Designing a minibinder against Structural protein 7

A tryptophan in a loop marked this site on Structural protein 7, along with several other aromatic residues and a strand containing two consecutive glycines. All structures and binding outcomes here came from computation, and none was measured.

Target sequence: MKYTVKLGDYWRVQPFSDVPLKLEHKENLPAIVTYCDSNTAYIYTDLEYQIGQKVSVGGYNISGKKFKLIELSITDFPVFETAQIVEKEDM

Starting binder, 73 residues: DEEIIKSIIDFIRFALEANGVPDDVELEILKVIEEDDTIYAYVYIEGRGTYVYAVDVDEDGENYPFRKIKIAN

Co-folded model of the target and the binder:
């Protein structure tokens, strides 16, 4: 499955190459996370999720309204409240 | 540690801004716990409740990554 995650429009996520997908910011999940743009990431995984599944970021803010992403997480408590899976595609 | 606490507050303010929350909302650090190189902060946010934020401390004393874990009532 390929999942499209919208991360919100306020802060600009900087390009990244290798971040984990975690469950509750703890255990790594079997997934590949790729950068799409400053508001969007892709998750490639065989795990089953629905559109609307909340996804949070872990990382830190940088001046100029930028965000350095260190991890994504499946969680009910996203730090960016609207961050969620918005699209899924069979592969 | 005063620097780490300030960094947690800054991250919370950053997140509140992203969520459209006014910048005059009061924050209160209720409790700070350190376990296994992770700092957990229990933070009351005026009008929203109590939340747990976490940050890992690396071997150079840098904080990575900031994240929100749960609501603590």
């Amino acid at each position: 499955m390929k999942y499209t995650v919208k991360l919100g429009d306020y802060w600009r996520v900087q390009p990244f190459s290798d971040v984990p997908l975690k469950l509750e910011h703890k255990e790594n999940l079997p997934a590949i996370v790729t950068y799409c743009d400053s508001n969007t990431a892709y998750i490639y995984t065989d795990l089953e999720y629905q559109i609307g599944q909340k996804v949070s970021v872990g990382g830190y803010n940088i001046s100029g309204k930028k965000f350095k992403l260190i991890e994504l997480s499946i969680t009910d408590f996203p730090v960016f409240e609207t961050a969620q899976i918005v699209e899924k595609e069979d592969m | 540690d005063e620097e780490i606490i300030k960094s947690i507050i800054d991250f919370i303010r950053f997140a509140l801004e992203a969520n459209g929350v006014p910048d005059d909302v009061e924050l209160e650090i209720l409790k700070v716990i350190e376990e296994d190189d992770t700092i957990y902060a229990y933070v009351y946010i005026e009008g929203r409740g109590t939340y747990v934020y976490a940050v890992d401390v690396d071997e150079d004393g840098e904080n990575y990554p900031f994240r929100k874990i749960k609501i603590a009532n």

The binder laid its first helix against the target's Tyr10, Trp11, Phe67 and Val79, and its fourth strand beside the target's Gly59. Each mutant was compared with the working design, the best so far. Below, changed residues belong to the binder, and the residues they touched belong to the target.

The first mutant combined Asp60→Asn in a loop with Glu62→Asn and Lys70→Ala in strand 4. Only the lysine had a steady contact, with Phe77. Predicted binding was stronger, and this became the working design. Ala70 merely grazed Phe77, neither asparagine found a partner, and the binder's Lys68 left Phe77, so the contacts did not explain the gain.

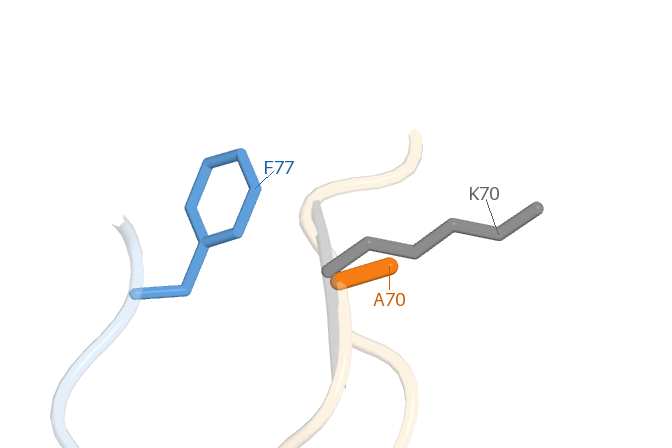
Lys70→Ala beside target Phe77, with the old side chain gray, the new one orange and target residues blue. The close-ups each come from a single predicted structure, whose polar contacts are dashed; the text goes by what most predictions agree on, which may be fewer bonds.

Pro65→Phe, Phe66→Tyr and Ile69→Glu followed, all in strand 4. Pro65 had covered Gly58, Gly59, Ile70 and Glu71; Phe66 had touched Tyr60 and hydrogen-bonded to Gly59, backbone to backbone; Ile69 had brushed Glu24 and His25. The changes were predicted to improve binding and were kept. The pose shifted: Phe65 took over the Gly59 bond and Tyr60, Tyr66 met His25, Glu69 reached Phe77, and the binder's Tyr64 occupied the proline's former patch. Proline lacks a backbone NH, so its removal may have let the strand pair in a better register.

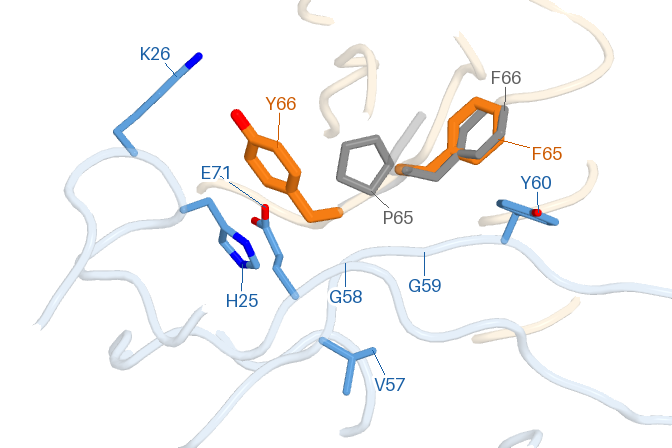
Pro65→Phe and Phe66→Tyr, with target His25, Gly59 and Tyr60.

Next came Phe14→Tyr, Tyr64→Leu and Tyr66→Asn. Phe14, in the helix, had nestled among Trp11, Asn61, Phe67 and Phe80, Tyr64 had covered the glycines, Ile70 and Glu71, and Tyr66 had touched His25. Predicted binding was far weaker. No reliable complex emerged, leaving the cause unclear.

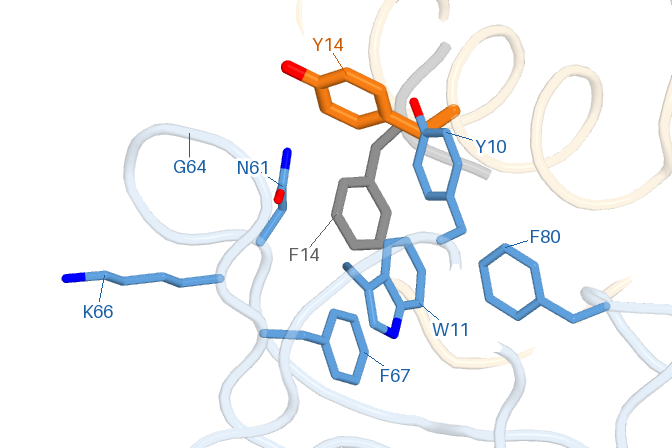
Phe14→Tyr among target Trp11, Asn61, Phe67 and Phe80.

Phe11→Tyr altered a helix residue resting on Phe67 and Val79, while Asp58→Glu and Tyr66→Phe altered contacts with Ile70 and His25. Together they were predicted to impair binding severely. Although each change was conservative, the model could not place the binder with confidence.

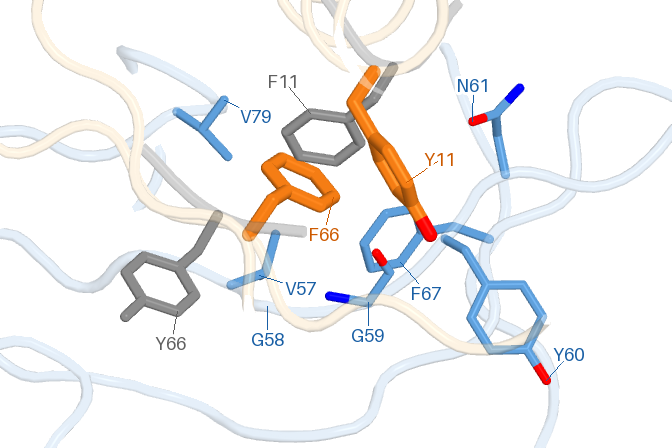
Tyr66→Phe and Phe11→Tyr, overlaid on the earlier pose near target Tyr60, Phe67 and Val79.

Another mutant carried Phe14→Met, Phe65→Arg and Tyr66→Phe, at the Trp11, Tyr60 and His25 contacts respectively. Predicted binding fell sharply, and no dependable pose was found. Trading two rings for flexible chains may have loosened helix and strand together.

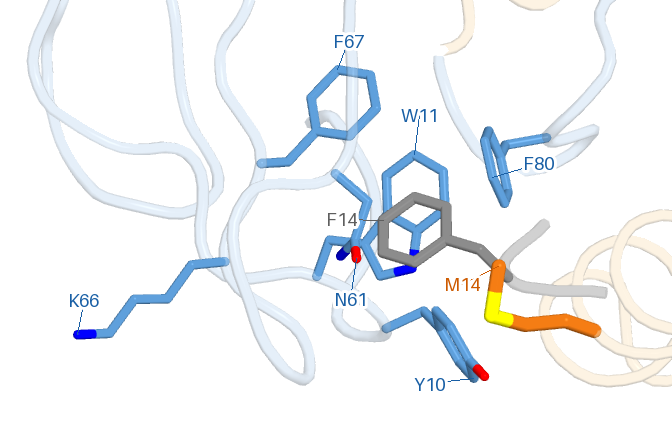
Phe14→Met near target Trp11, Asn61 and Phe67.

Phe14→Leu was then joined by Tyr64→Phe, which removed a hydroxyl from a residue hydrogen-bonded to Glu71, and Glu69→Arg, which reversed the charge beside Phe77. The set was predicted to diminish binding greatly. With the pose uncertain, no single change could be blamed.

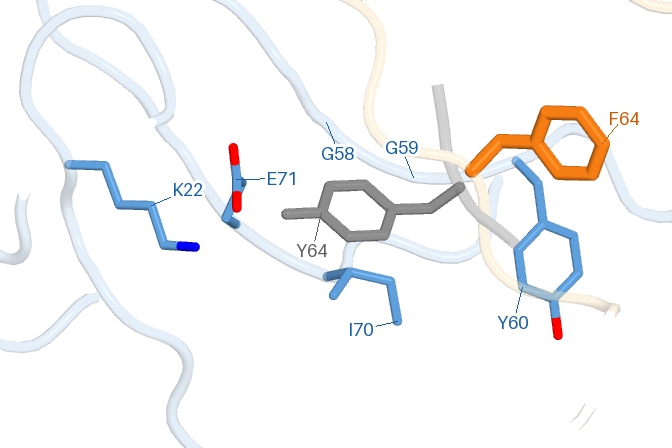
Tyr64→Phe beside target Gly58, Gly59, Ile70 and Glu71.

Ala18→Val enlarged a helix residue lying against Tyr10 and Phe80. With it came Thr38→Tyr, in strand 2 with no steady contact, and Phe65→Leu, beside Tyr60. Predicted binding was much weaker. Val18 lost Tyr10, Tyr38 found no partner, and Leu65 kept the Gly59 bond but lost Tyr60. Backbone pairing apparently could not make up for reduced packing on the two tyrosines.

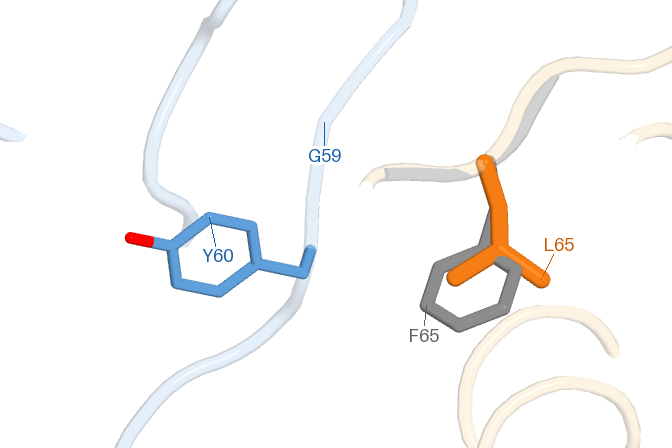
Phe65→Leu with target Gly59 and Tyr60.

Phe11→Met, Ala18→Leu and Phe65→Leu replaced the residues facing Phe67, Phe80 and Tyr60 respectively. This mutant was predicted to impair binding heavily and had no trustworthy pose. Leucine, like valine, may have been too bulky for the alanine's place among the target's rings.

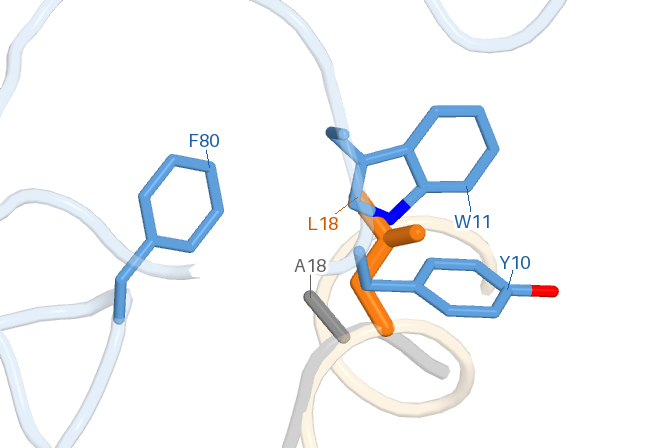
Ala18→Leu, overlaid on the earlier pose with target Tyr10, Trp11 and Phe80.

The next set was Phe11→Leu, Phe65→Tyr and Tyr66→Ser, at the contacts with Phe67, Tyr60 and His25. Predicted binding dropped steeply. No convincing complex formed, perhaps because two large rings had given way to smaller side chains.

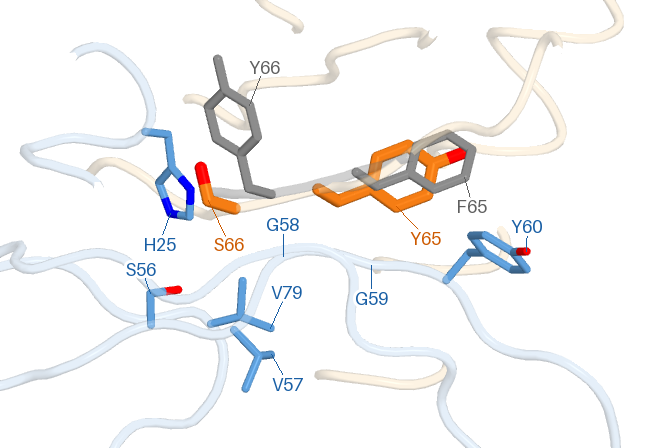
Phe65→Tyr and Tyr66→Ser near target His25, Gly59 and Tyr60.

Val55→Ala, Tyr64→Val and Arg67→Leu came next. Val55, in strand 3, had no steady contact, and Tyr64 lay over the glycines, Ile70 and Glu71. Arg67 had touched Val79, hydrogen-bonded to the Pro78 backbone and formed a salt bridge with Glu81. The trio was predicted to boost binding and entered the working design. Ala55 made no steady contact, Val64 retained Gly58, Ile70 and Glu71, Leu67 settled on Phe77 and Val79, and the binder's Asn62 gained Ile70. Valine favors strands, and leucine's nonpolar packing plausibly outweighed the lost polar bonds, which must compete with water.

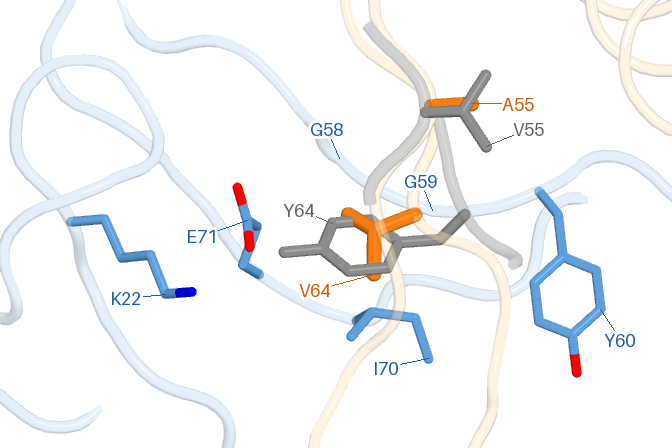
Tyr64→Val and Val55→Ala, with target Gly58, Ile70 and Glu71.

Asp23→Glu, in a loop with no steady contact, accompanied Phe65→Pro at the Gly59 pairing and Leu67→Pro over Phe77 and Val79. Predicted binding was far weaker, with no credible pose. Two prolines probably distorted the strand, although the starting design had accommodated one at position 65 in another register.

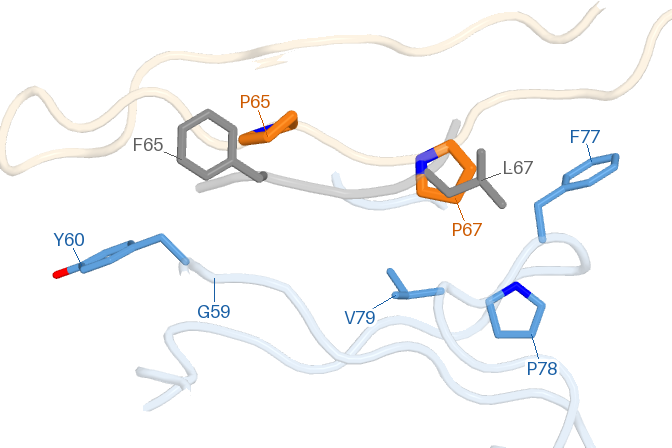
Leu67→Pro and Phe65→Pro near target Gly59, Tyr60, Phe77 and Val79.

Phe11→Tyr and Phe65→Tyr added hydroxyls to the rings on Phe67 and Tyr60, while Asn19→Lys replaced a helix residue hydrogen-bonded to the backbone of Val79 and Glu81. The mutant was predicted to diminish binding. Both tyrosines kept their main contacts, and Tyr11 added Trp11 and a bond to the Val57 backbone, but Lys19 only brushed Val79. Losing the asparagine's two bonds seemed the likeliest cost.

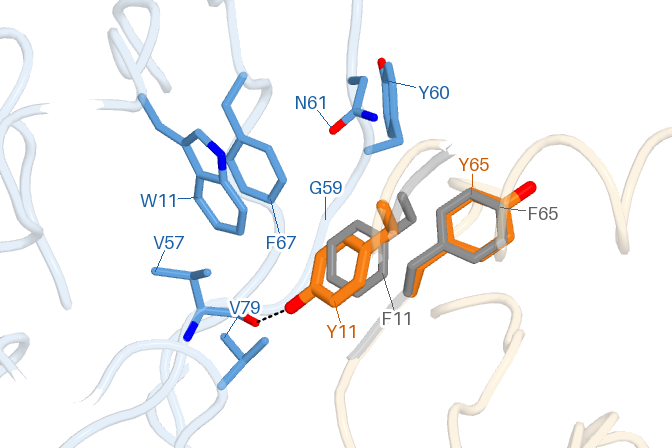
Phe11→Tyr and Phe65→Tyr, with target Val57, Tyr60, Phe67 and Val79.

Phe14→Asn replaced a ring now touching Trp11, Asn61 and Lys65, and Glu69→Lys and Ala70→Arg altered two neighbors of Phe77. Predicted binding was essentially unchanged. Asn14 kept only Trp11, while both basic residues touched Phe77. Either the ring at 14 was dispensable or the other changes offset its loss.

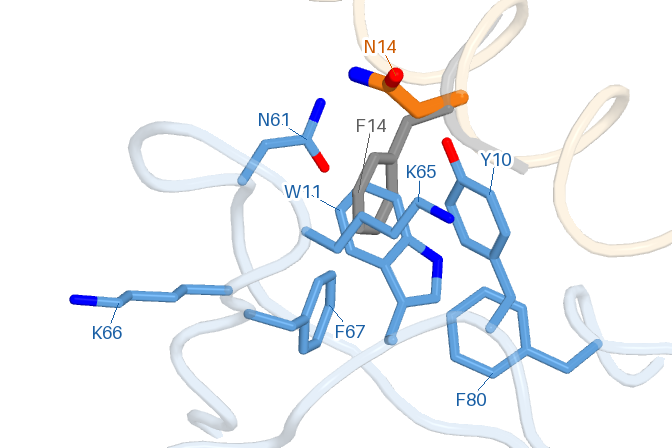
Phe14→Asn near target Trp11, Asn61 and Lys65.

Val64→Leu, Tyr66→Lys and Ala70→Val were made at the contacts with Ile70, His25 and Phe77. They were predicted to impair binding. All three kept their partners, and the binder's Asp10 gained a bond to Asn61. However, its Asn62 left Ile70, and its Thr38 and Asp56 lost a hydrogen bond and a salt bridge to the target's Lys26. The new lysine may have repelled Lys26.

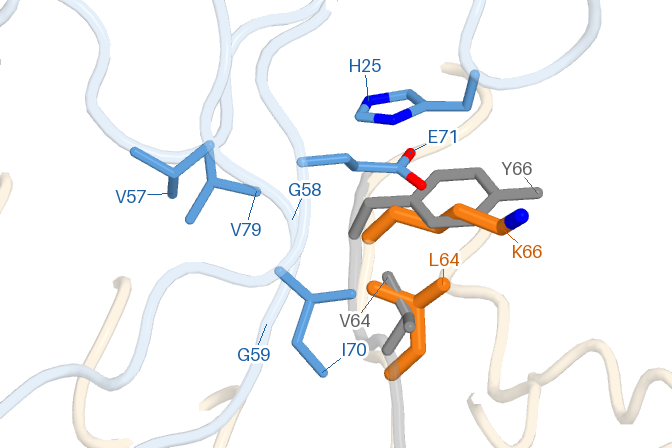
Val64→Leu and Tyr66→Lys, with target His25, Gly58, Ile70 and Glu71.

Asn19→Glu, Tyr66→Phe and Leu67→Arg changed the residues at the Val79 and Glu81 backbone, His25 and Phe77 respectively. Predicted binding weakened greatly. Phe66 still touched His25 and Arg67 regained its salt bridge, but position 67 lost Phe77, Glu19 bonded only to Glu81, and both links to the target's Lys26 vanished. An acid beside Glu81 and reduced packing on Phe77 may both have hurt.

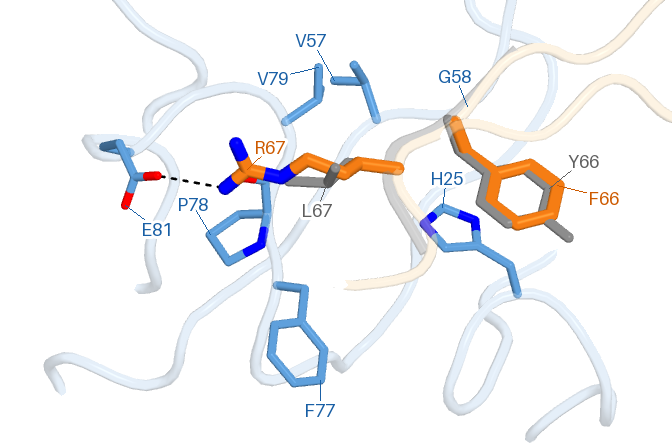
Leu67→Arg and Tyr66→Phe, with target His25, Phe77, Val79 and Glu81.

Glu17→Gln altered a helix residue hydrogen-bonded to Tyr10, Asn19→Pro removed the amide bonded to Val79 and Glu81, and Lys68→Pro replaced a residue grazing Phe77. Predicted binding was much weaker, and the pose was unresolved. The prolines may have disturbed both helix and strand.

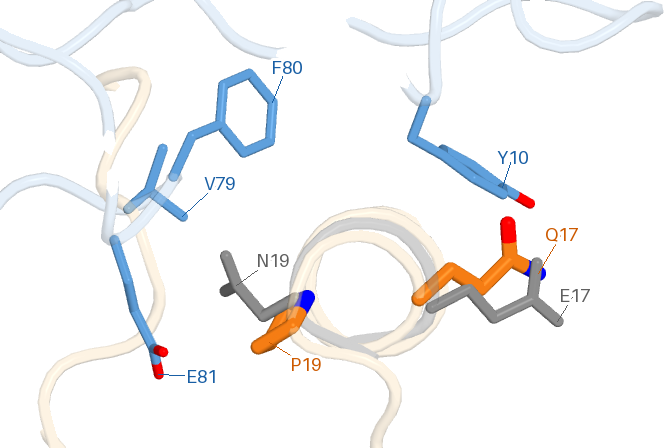
Asn19→Pro and Glu17→Gln, overlaid on the earlier pose near target Tyr10, Val79 and Glu81.

The best design overall carried Val55→Ala, Asp60→Asn, Glu62→Asn, Tyr64→Val, Pro65→Phe, Phe66→Tyr, Arg67→Leu, Ile69→Glu and Lys70→Ala. Its modelled interface was confident, and its predicted binding was far stronger than the starting binder's.

Final sequence: DEEIIKSIIDFIRFALEANGVPDDVELEILKVIEEDDTIYAYVYIEGRGTYVYAADVDENGNNVFYLKEAIAN

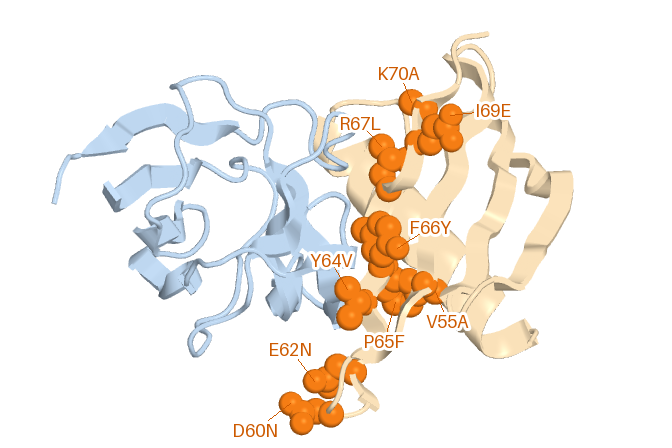
The final complex, target pale blue and binder pale orange, with side chains that differ from the start as orange spheres.

Because changes always came in groups, each preference remained an inference. On the binder's helix, the predictions favored phenylalanine at 11 against the target's Phe67 and Val79, a small residue at 18 among its aromatic rings, and asparagine at 19 to bond with its backbone. On the binder's fourth strand, they favored compact valine at 64, phenylalanine at 65 pairing with the target's Gly59 and covering Tyr60, tyrosine at 66 by His25, and nonpolar leucine at 67 on Phe77 and Val79. Binder Thr38 and Asp56 supplied polar partners for the target's Lys26, while binder positions 14, 69 and 70 appeared more tolerant, at least when changed together. The predictions argued against bulk at 18, charge at 19, replacing the leucine at 67 with arginine, and prolines in the contacting helix or strand.